Fitting a nanobody to a bacterial Ig-like domain

How can a binder grip a surface where acidic and basic side chains lie among small hydrophobic patches? That is the problem posed by this site on a bacterial Ig-like domain-containing protein, whose strands and loops ask a nanobody to match charge, shape and hydrogen bonding at once. Every structure and binding outcome here is a prediction, with no affinity measurement behind it.

Target sequence: MKSVVKNAFDSLKIKPVAPVRPIVDFPVQNETIYSSHYTIRVSASEKAESVDVSIDQGTWQACRKSEGFWWYDWSGFDNGEHEVTARTPGKGGRYLVATPVEFMVERPN

Starting nanobody: QLQLVESGGGLVQAGGSMRLSCAASRNVIIDYMGWHRQAPGKQRELVAKIVDGTIRYADSVKGRFTISRDNTKNTVYLQMNSLKVEDTAVYYCAALTYSTARWYWGQGTQVTVSS

Residues are numbered sequentially along each chain, not by an antibody scheme. Each candidate is made from the incumbent, the best design so far, and compared with it.

Problem: What do the replacements R56Y in the CDR2 loop and S99R in CDR3 do?

Solution: Predicted binding is about the same, so the starting design stays. Binder Tyr56 gives up the salt bridge to target Glu102. Binder Arg99 keeps a backbone hydrogen bond to target Tyr95 and lies against target Arg94, where added packing may offset repulsion between like charges.

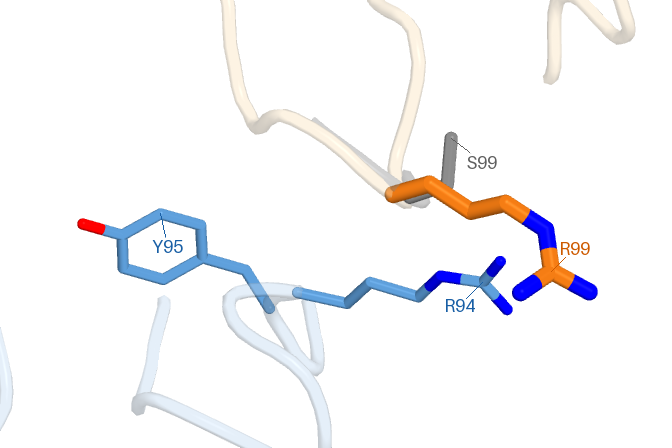
S99R beside target Arg94 and Tyr95, with the old side chain gray, the new one orange and target residues blue. These views use one predicted model apiece and draw its polar contacts as dashes; the description keeps to bonds found in a majority of the models.

Problem: How does a candidate with S99G and R102E, both in CDR3, fare?

Solution: It is predicted to bind better and becomes the incumbent. Glycine preserves the backbone bond to target Tyr95, and binder Gln43 gains a hydrogen bond to target Asp78, though binder Tyr98 leaves target Val97. Binder position 102 has no lasting contact either way. Reversing its charge may suit the target's nearby arginines, but neither replacement is tested alone.

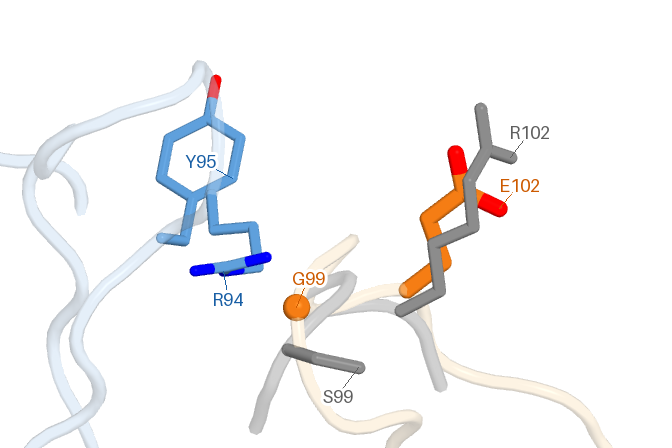
S99G and R102E with target Arg94 and Tyr95.

Problem: What happens with V51A in CDR2 and G99S in CDR3?

Solution: The pair is predicted to bind worse and is dropped. Alanine still touches target Pro100, though it offers less hydrophobic surface than valine, and serine adds contact with target Arg94. Other loop contacts appear, while the binder's framework loses contacts with target Asp56 and Asp78, which may outweigh the gains.

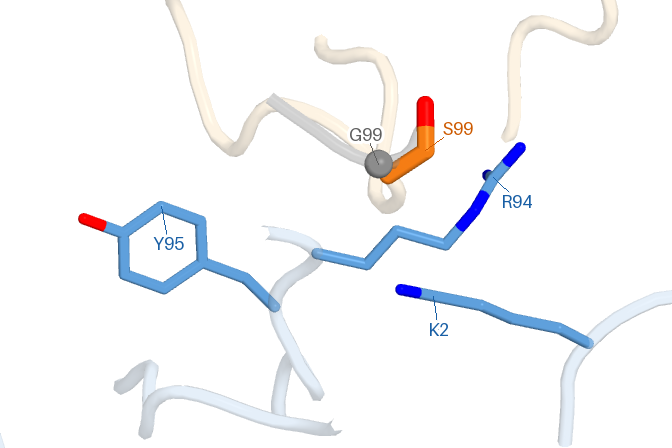
G99S with target Lys2, Arg94 and Tyr95.

Problem: What is the effect of Y98F, which removes a hydroxyl from CDR3?

Solution: Predicted binding is worse, and tyrosine stays. Binder Phe98 rests on target Val97, whereas the incumbent's tyrosine has no lasting contact. That looks favorable, so the contacts do not explain the result.

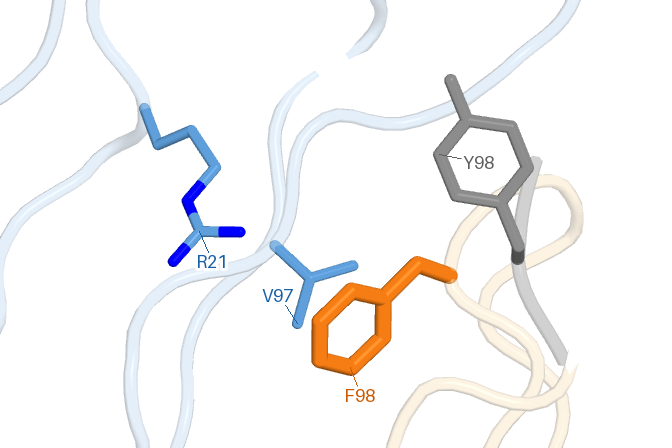
Y98F with target Arg21 and Val97.

Problem: What follows from R56Q in CDR2 with A101Y in CDR3?

Solution: This candidate is predicted to bind far worse and is discarded. It has no reliable placement on the target. In the incumbent, binder Arg56 pairs with target Glu102, while binder Ala101 sits against target Tyr95 and hydrogen-bonds through its backbone to target Trp60 and Arg87. A bulky ring plausibly prevents that close approach, though the lost charge may contribute.

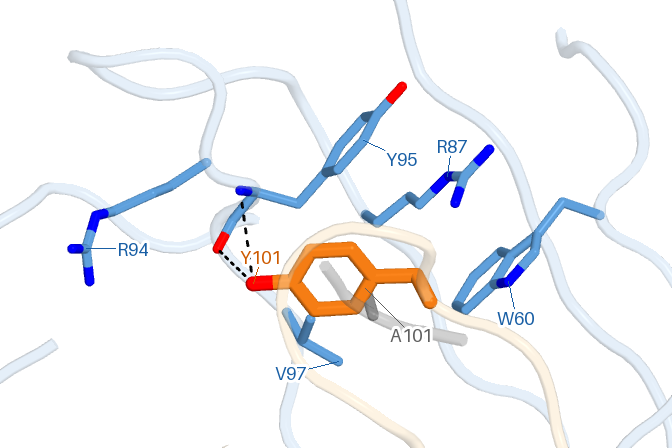
A101Y with target Trp60, Arg87, Arg94, Tyr95 and Val97.

Problem: How do D52E in CDR2 and G99D in CDR3 compare with the incumbent?

Solution: Together they give better predicted binding, and both are carried forward. The longer binder Glu52 keeps the salt bridge to target Arg21 and also reaches target Thr99 with a hydrogen bond. Binder Asp99 adds a salt bridge to target Arg94 while retaining the backbone bond. Each acid now faces a positive charge, and either could supply the gain.

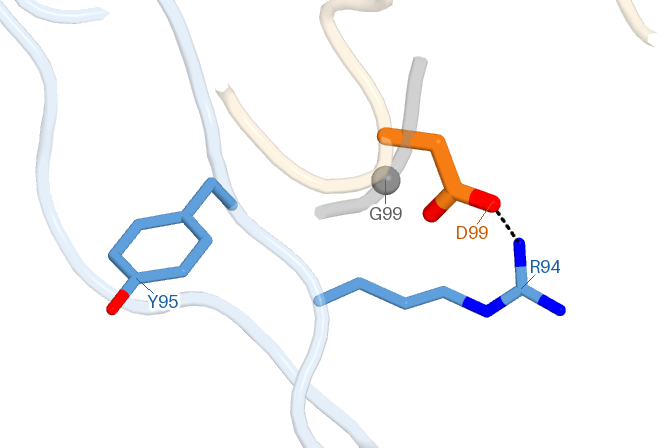
G99D with target Arg94 and Tyr95.

Problem: What about two amides, R56N in CDR2 and W103Q in CDR3?

Solution: Binding is predicted to be far worse, so neither is kept. No convincing complex emerges. The replacements remove binder Arg56, which pairs with target Glu81 and Glu102, and binder Trp103, which hydrogen-bonds to target Ser54 and lies against target Gln57 and Trp60. Glutamine probably cannot stand in for that broad ring.

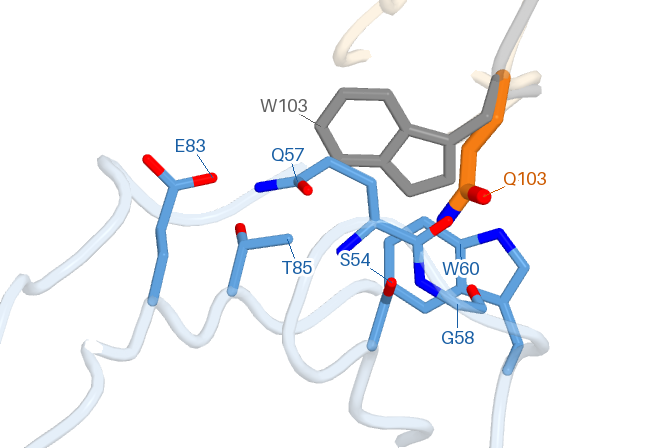
W103Q laid onto the earlier design's pose, with target Ser54, Gln57 and Trp60.

Problem: Where does R56W in CDR2 with D99Q in CDR3 lead?

Solution: Predicted binding hardly moves, and the incumbent remains. Tryptophan lies against target Glu81 and Glu102, and glutamine against target Arg94, so packing persists where salt bridges disappear. Binder His36 also gains a hydrogen bond to target Gln57. These charge pairs appear replaceable.

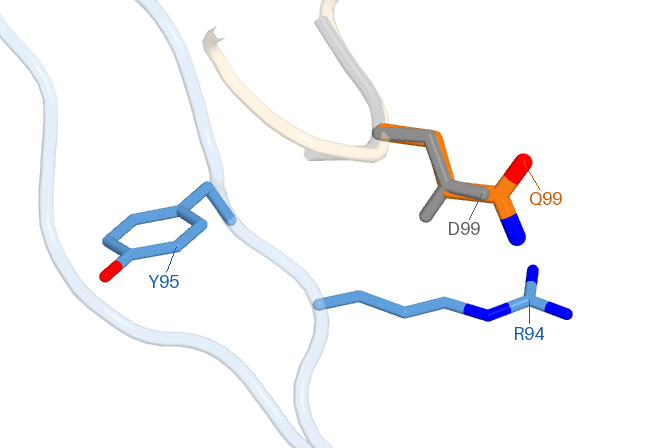
D99Q with target Arg94 and Tyr95.

Problem: What does Y32E in CDR1 do by itself?

Solution: The candidate is predicted to bind far worse and is set aside. Binder Tyr32 hydrogen-bonds to target Glu83 and covers target Pro100. Glutamate removes the ring and would put one acid beside another, a likely reason that no dependable binding arrangement is found.

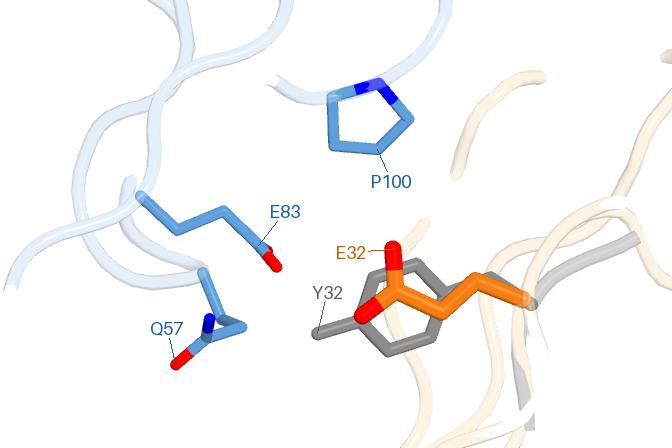
Y32E laid onto the earlier design's pose, with target Gln57, Glu83 and Pro100.

Problem: How does the design respond to T100I in CDR3?

Solution: It is predicted to bind better, so Ile100 joins the incumbent. Threonine only grazes target Arg87 and Tyr95, and isoleucine only grazes that tyrosine. The gain belongs to this replacement, but the contacts do not explain it; an effect on loop shape is one possibility.

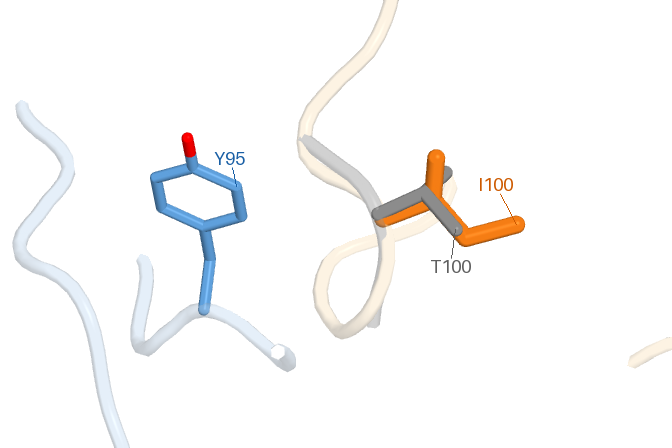
T100I with target Tyr95.

Problem: What comes of pairing R56S in CDR2 with Y98F in CDR3?

Solution: The prediction is essentially a tie, and neither is adopted. Serine loses the salt bridge to target Glu102, while phenylalanine keeps contact with target Val97 and adds target Arg21. A loss and a gain may cancel, or both may be small.

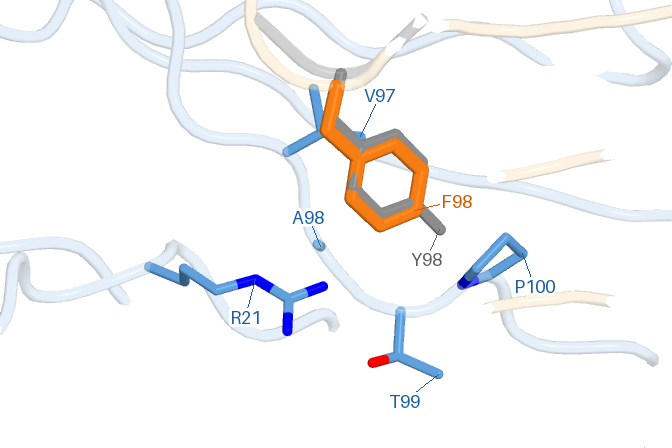
Y98F with target Arg21, Val97 and Pro100.

Problem: What happens when neighboring CDR3 residues change through D99P and I100R?

Solution: Far worse binding is predicted, and the incumbent stands. Proline retains the backbone bond to target Tyr95 but loses the salt bridge to target Arg94, and binder Glu52 lets go of target Thr99. Binder Arg100 merely brushes the target. A constrained backbone and extra positive charge near target arginines could both be costly.

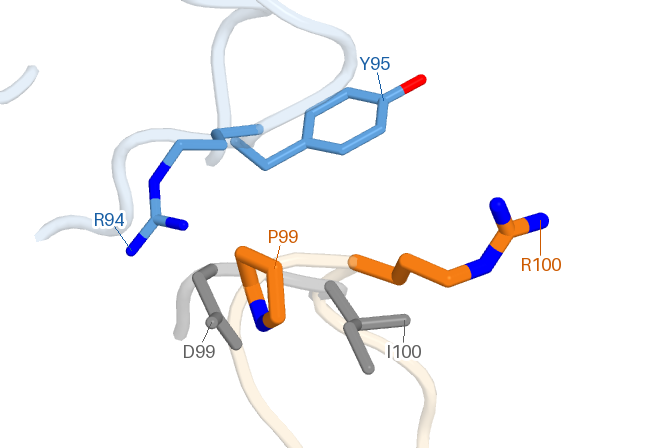
D99P and I100R with target Arg94 and Tyr95.

Problem: How do two arginines fare, Y32R in CDR1 and Y98R in CDR3?

Solution: This candidate is predicted to bind far worse and goes no further. The nanobody shifts on the target. Binder Arg32 trades tyrosine's contacts with target Glu83 and Pro100 for target Thr85, Val97 and Ala98, ending up near the positive target Arg21. Binder Arg98 finds no stable partner. The new contacts apparently cannot repay the lost rings and added repulsion.

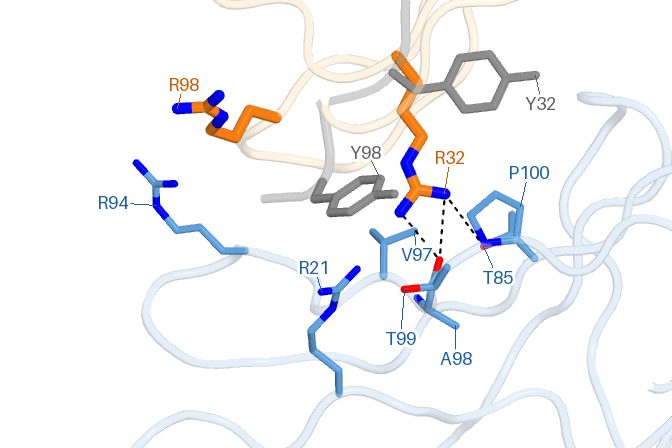
Y32R and Y98R with target Arg21, Thr85, Val97 and Ala98.

Problem: What does exchanging one CDR3 aromatic for another, W103Y, do?

Solution: Predicted binding becomes far worse, so tryptophan is retained. Binder Trp103 hydrogen-bonds to target Ser54 while resting on target Gln57, and the tyrosine variant cannot be placed reliably. Its smaller ring and differently positioned donor probably cannot serve both roles.

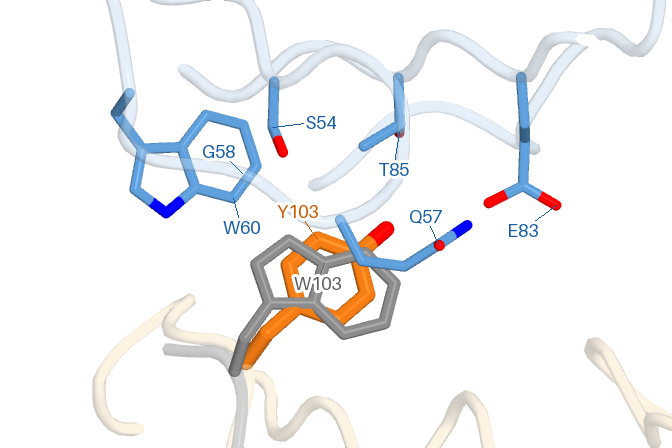
W103Y with target Ser54, Gln57 and Trp60.

Problem: What results from D99I and I100Y in CDR3?

Solution: The candidate is predicted to bind about as well as the incumbent, which stays. Binder Ile99 loses the salt bridge but still lies against target Arg94 and keeps the backbone bond to target Tyr95. Binder Tyr100, like isoleucine, only skims that tyrosine. A charge at binder position 99 again seems optional.

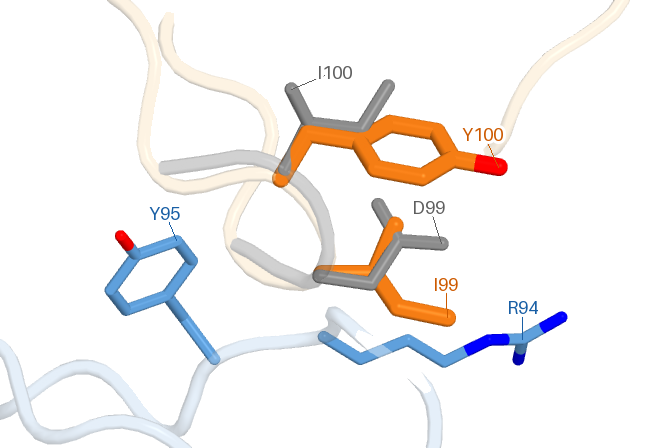
D99I and I100Y with target Arg94 and Tyr95.

Problem: How about Y98T with D99E, also in CDR3?

Solution: The pair is predicted to bind far worse and is rejected. Glutamate preserves the salt bridge to target Arg94, but threonine scarcely reaches target Val97, and framework contacts with target Asp56 and Asp78 are lost. Removing the ring is a plausible cause, although the longer acid may also disturb the loop.

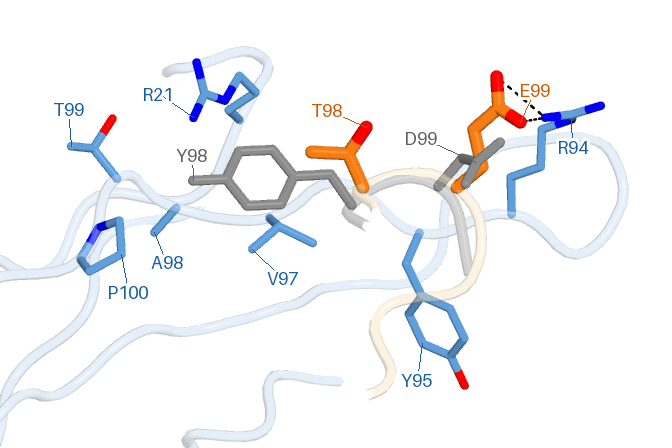
Y98T and D99E with target Arg94, Tyr95 and Val97.

Problem: What do the CDR3 replacements A101V and E102M bring?

Solution: They bring far worse predicted binding, and both are dropped. The complex has no well-defined arrangement. Binder Ala101 fits against target Arg87 and Tyr95, where branched valine may crowd its backbone hydrogen bonds. Methionine also removes the binder's negative charge near target Arg87, so the cause cannot be isolated.

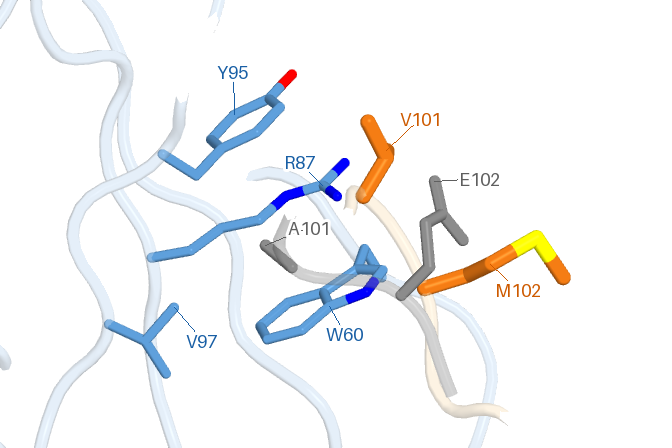
A101V and E102M with target Trp60, Arg87, Tyr95 and Val97.

Problem: What happens when T97I accompanies Y98F in CDR3?

Solution: Better binding is predicted, making this the incumbent. Neither threonine nor isoleucine at binder position 97 holds a target contact, and phenylalanine meets target Val97 as tyrosine does, so the contacts offer no explanation. Since Y98F alone is unfavorable in an earlier incumbent, the gain may come from isoleucine or depend on the surrounding loop.

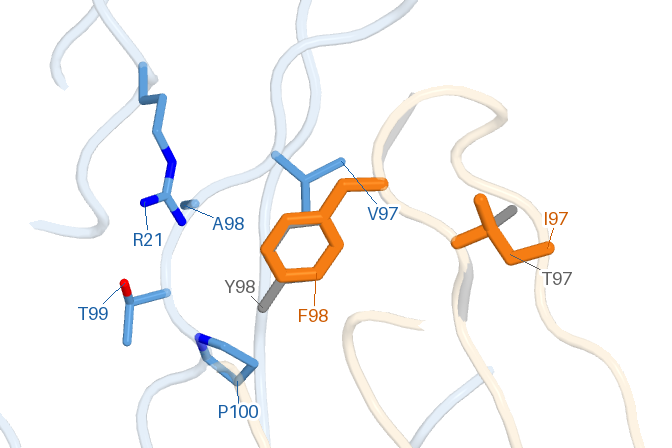
T97I and Y98F with target Arg21, Val97 and Pro100.

Problem: What is the effect of restoring two starting residues, E52D in CDR2 and D99S in CDR3?

Solution: The candidate is predicted to bind worse, leaving the incumbent in place. The shorter binder Asp52 loses the salt bridge to target Arg21 and the hydrogen bond to target Thr99. Binder Ser99 offers target Arg94 a hydrogen bond instead of a salt bridge. Other uncharged residues are tolerated there, which suggests that the shortened CDR2 acid contributes.

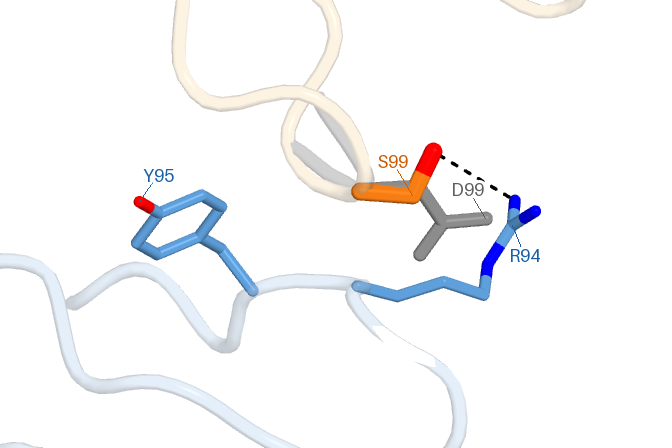
D99S with target Arg94 and Tyr95.

The best design overall carries D52E, T97I, Y98F, S99D, T100I and R102E, and is predicted to bind far better than the starting nanobody.

Final sequence: QLQLVESGGGLVQAGGSMRLSCAASRNVIIDYMGWHRQAPGKQRELVAKIVEGTIRYADSVKGRFTISRDNTKNTVYLQMNSLKVEDTAVYYCAALIFDIAEWYWGQGTQVTVSS

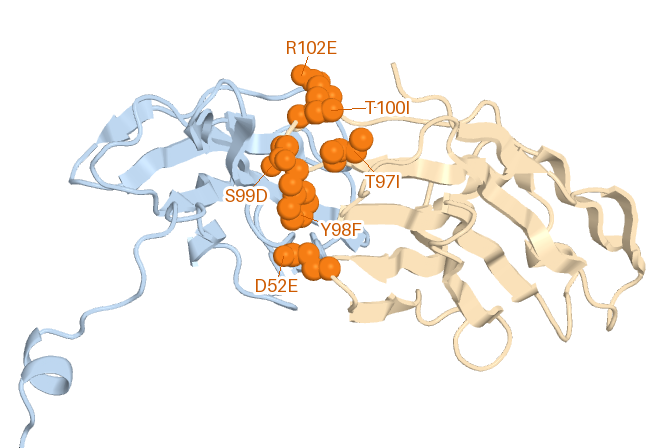
The final complex, with the target pale blue, the binder pale orange and side chains that differ from the start as orange spheres.

What does this target want from a binder? The predictions favor two aromatic anchors that both pack and hydrogen-bond: binder Tyr32 against target Glu83 and Pro100, and binder Trp103 against target Ser54 and Gln57. Single replacements support both. Paired replacements suggest keeping a small alanine at binder position 101, whose backbone meets target Trp60 and Arg87, and an aromatic ring at binder position 98, over target Val97.

Around these anchors, the favored design matches charges. Binder Glu52 and Asp99 face target Arg21 and Arg94, while binder Lys49 and Arg56 face the acidic patch at target Glu83 and Glu102. Binder positions 56 and 99 accept several alternatives, with 99 keeping its backbone bond to target Tyr95. The predictions also favor binder Ile100 and, in the combinations tried, Ile97 and Glu102, despite little direct contact. They argue against replacing the anchors, enlarging binder Ala101, removing the ring at binder position 98, or combining proline and arginine at binder positions 99 and 100.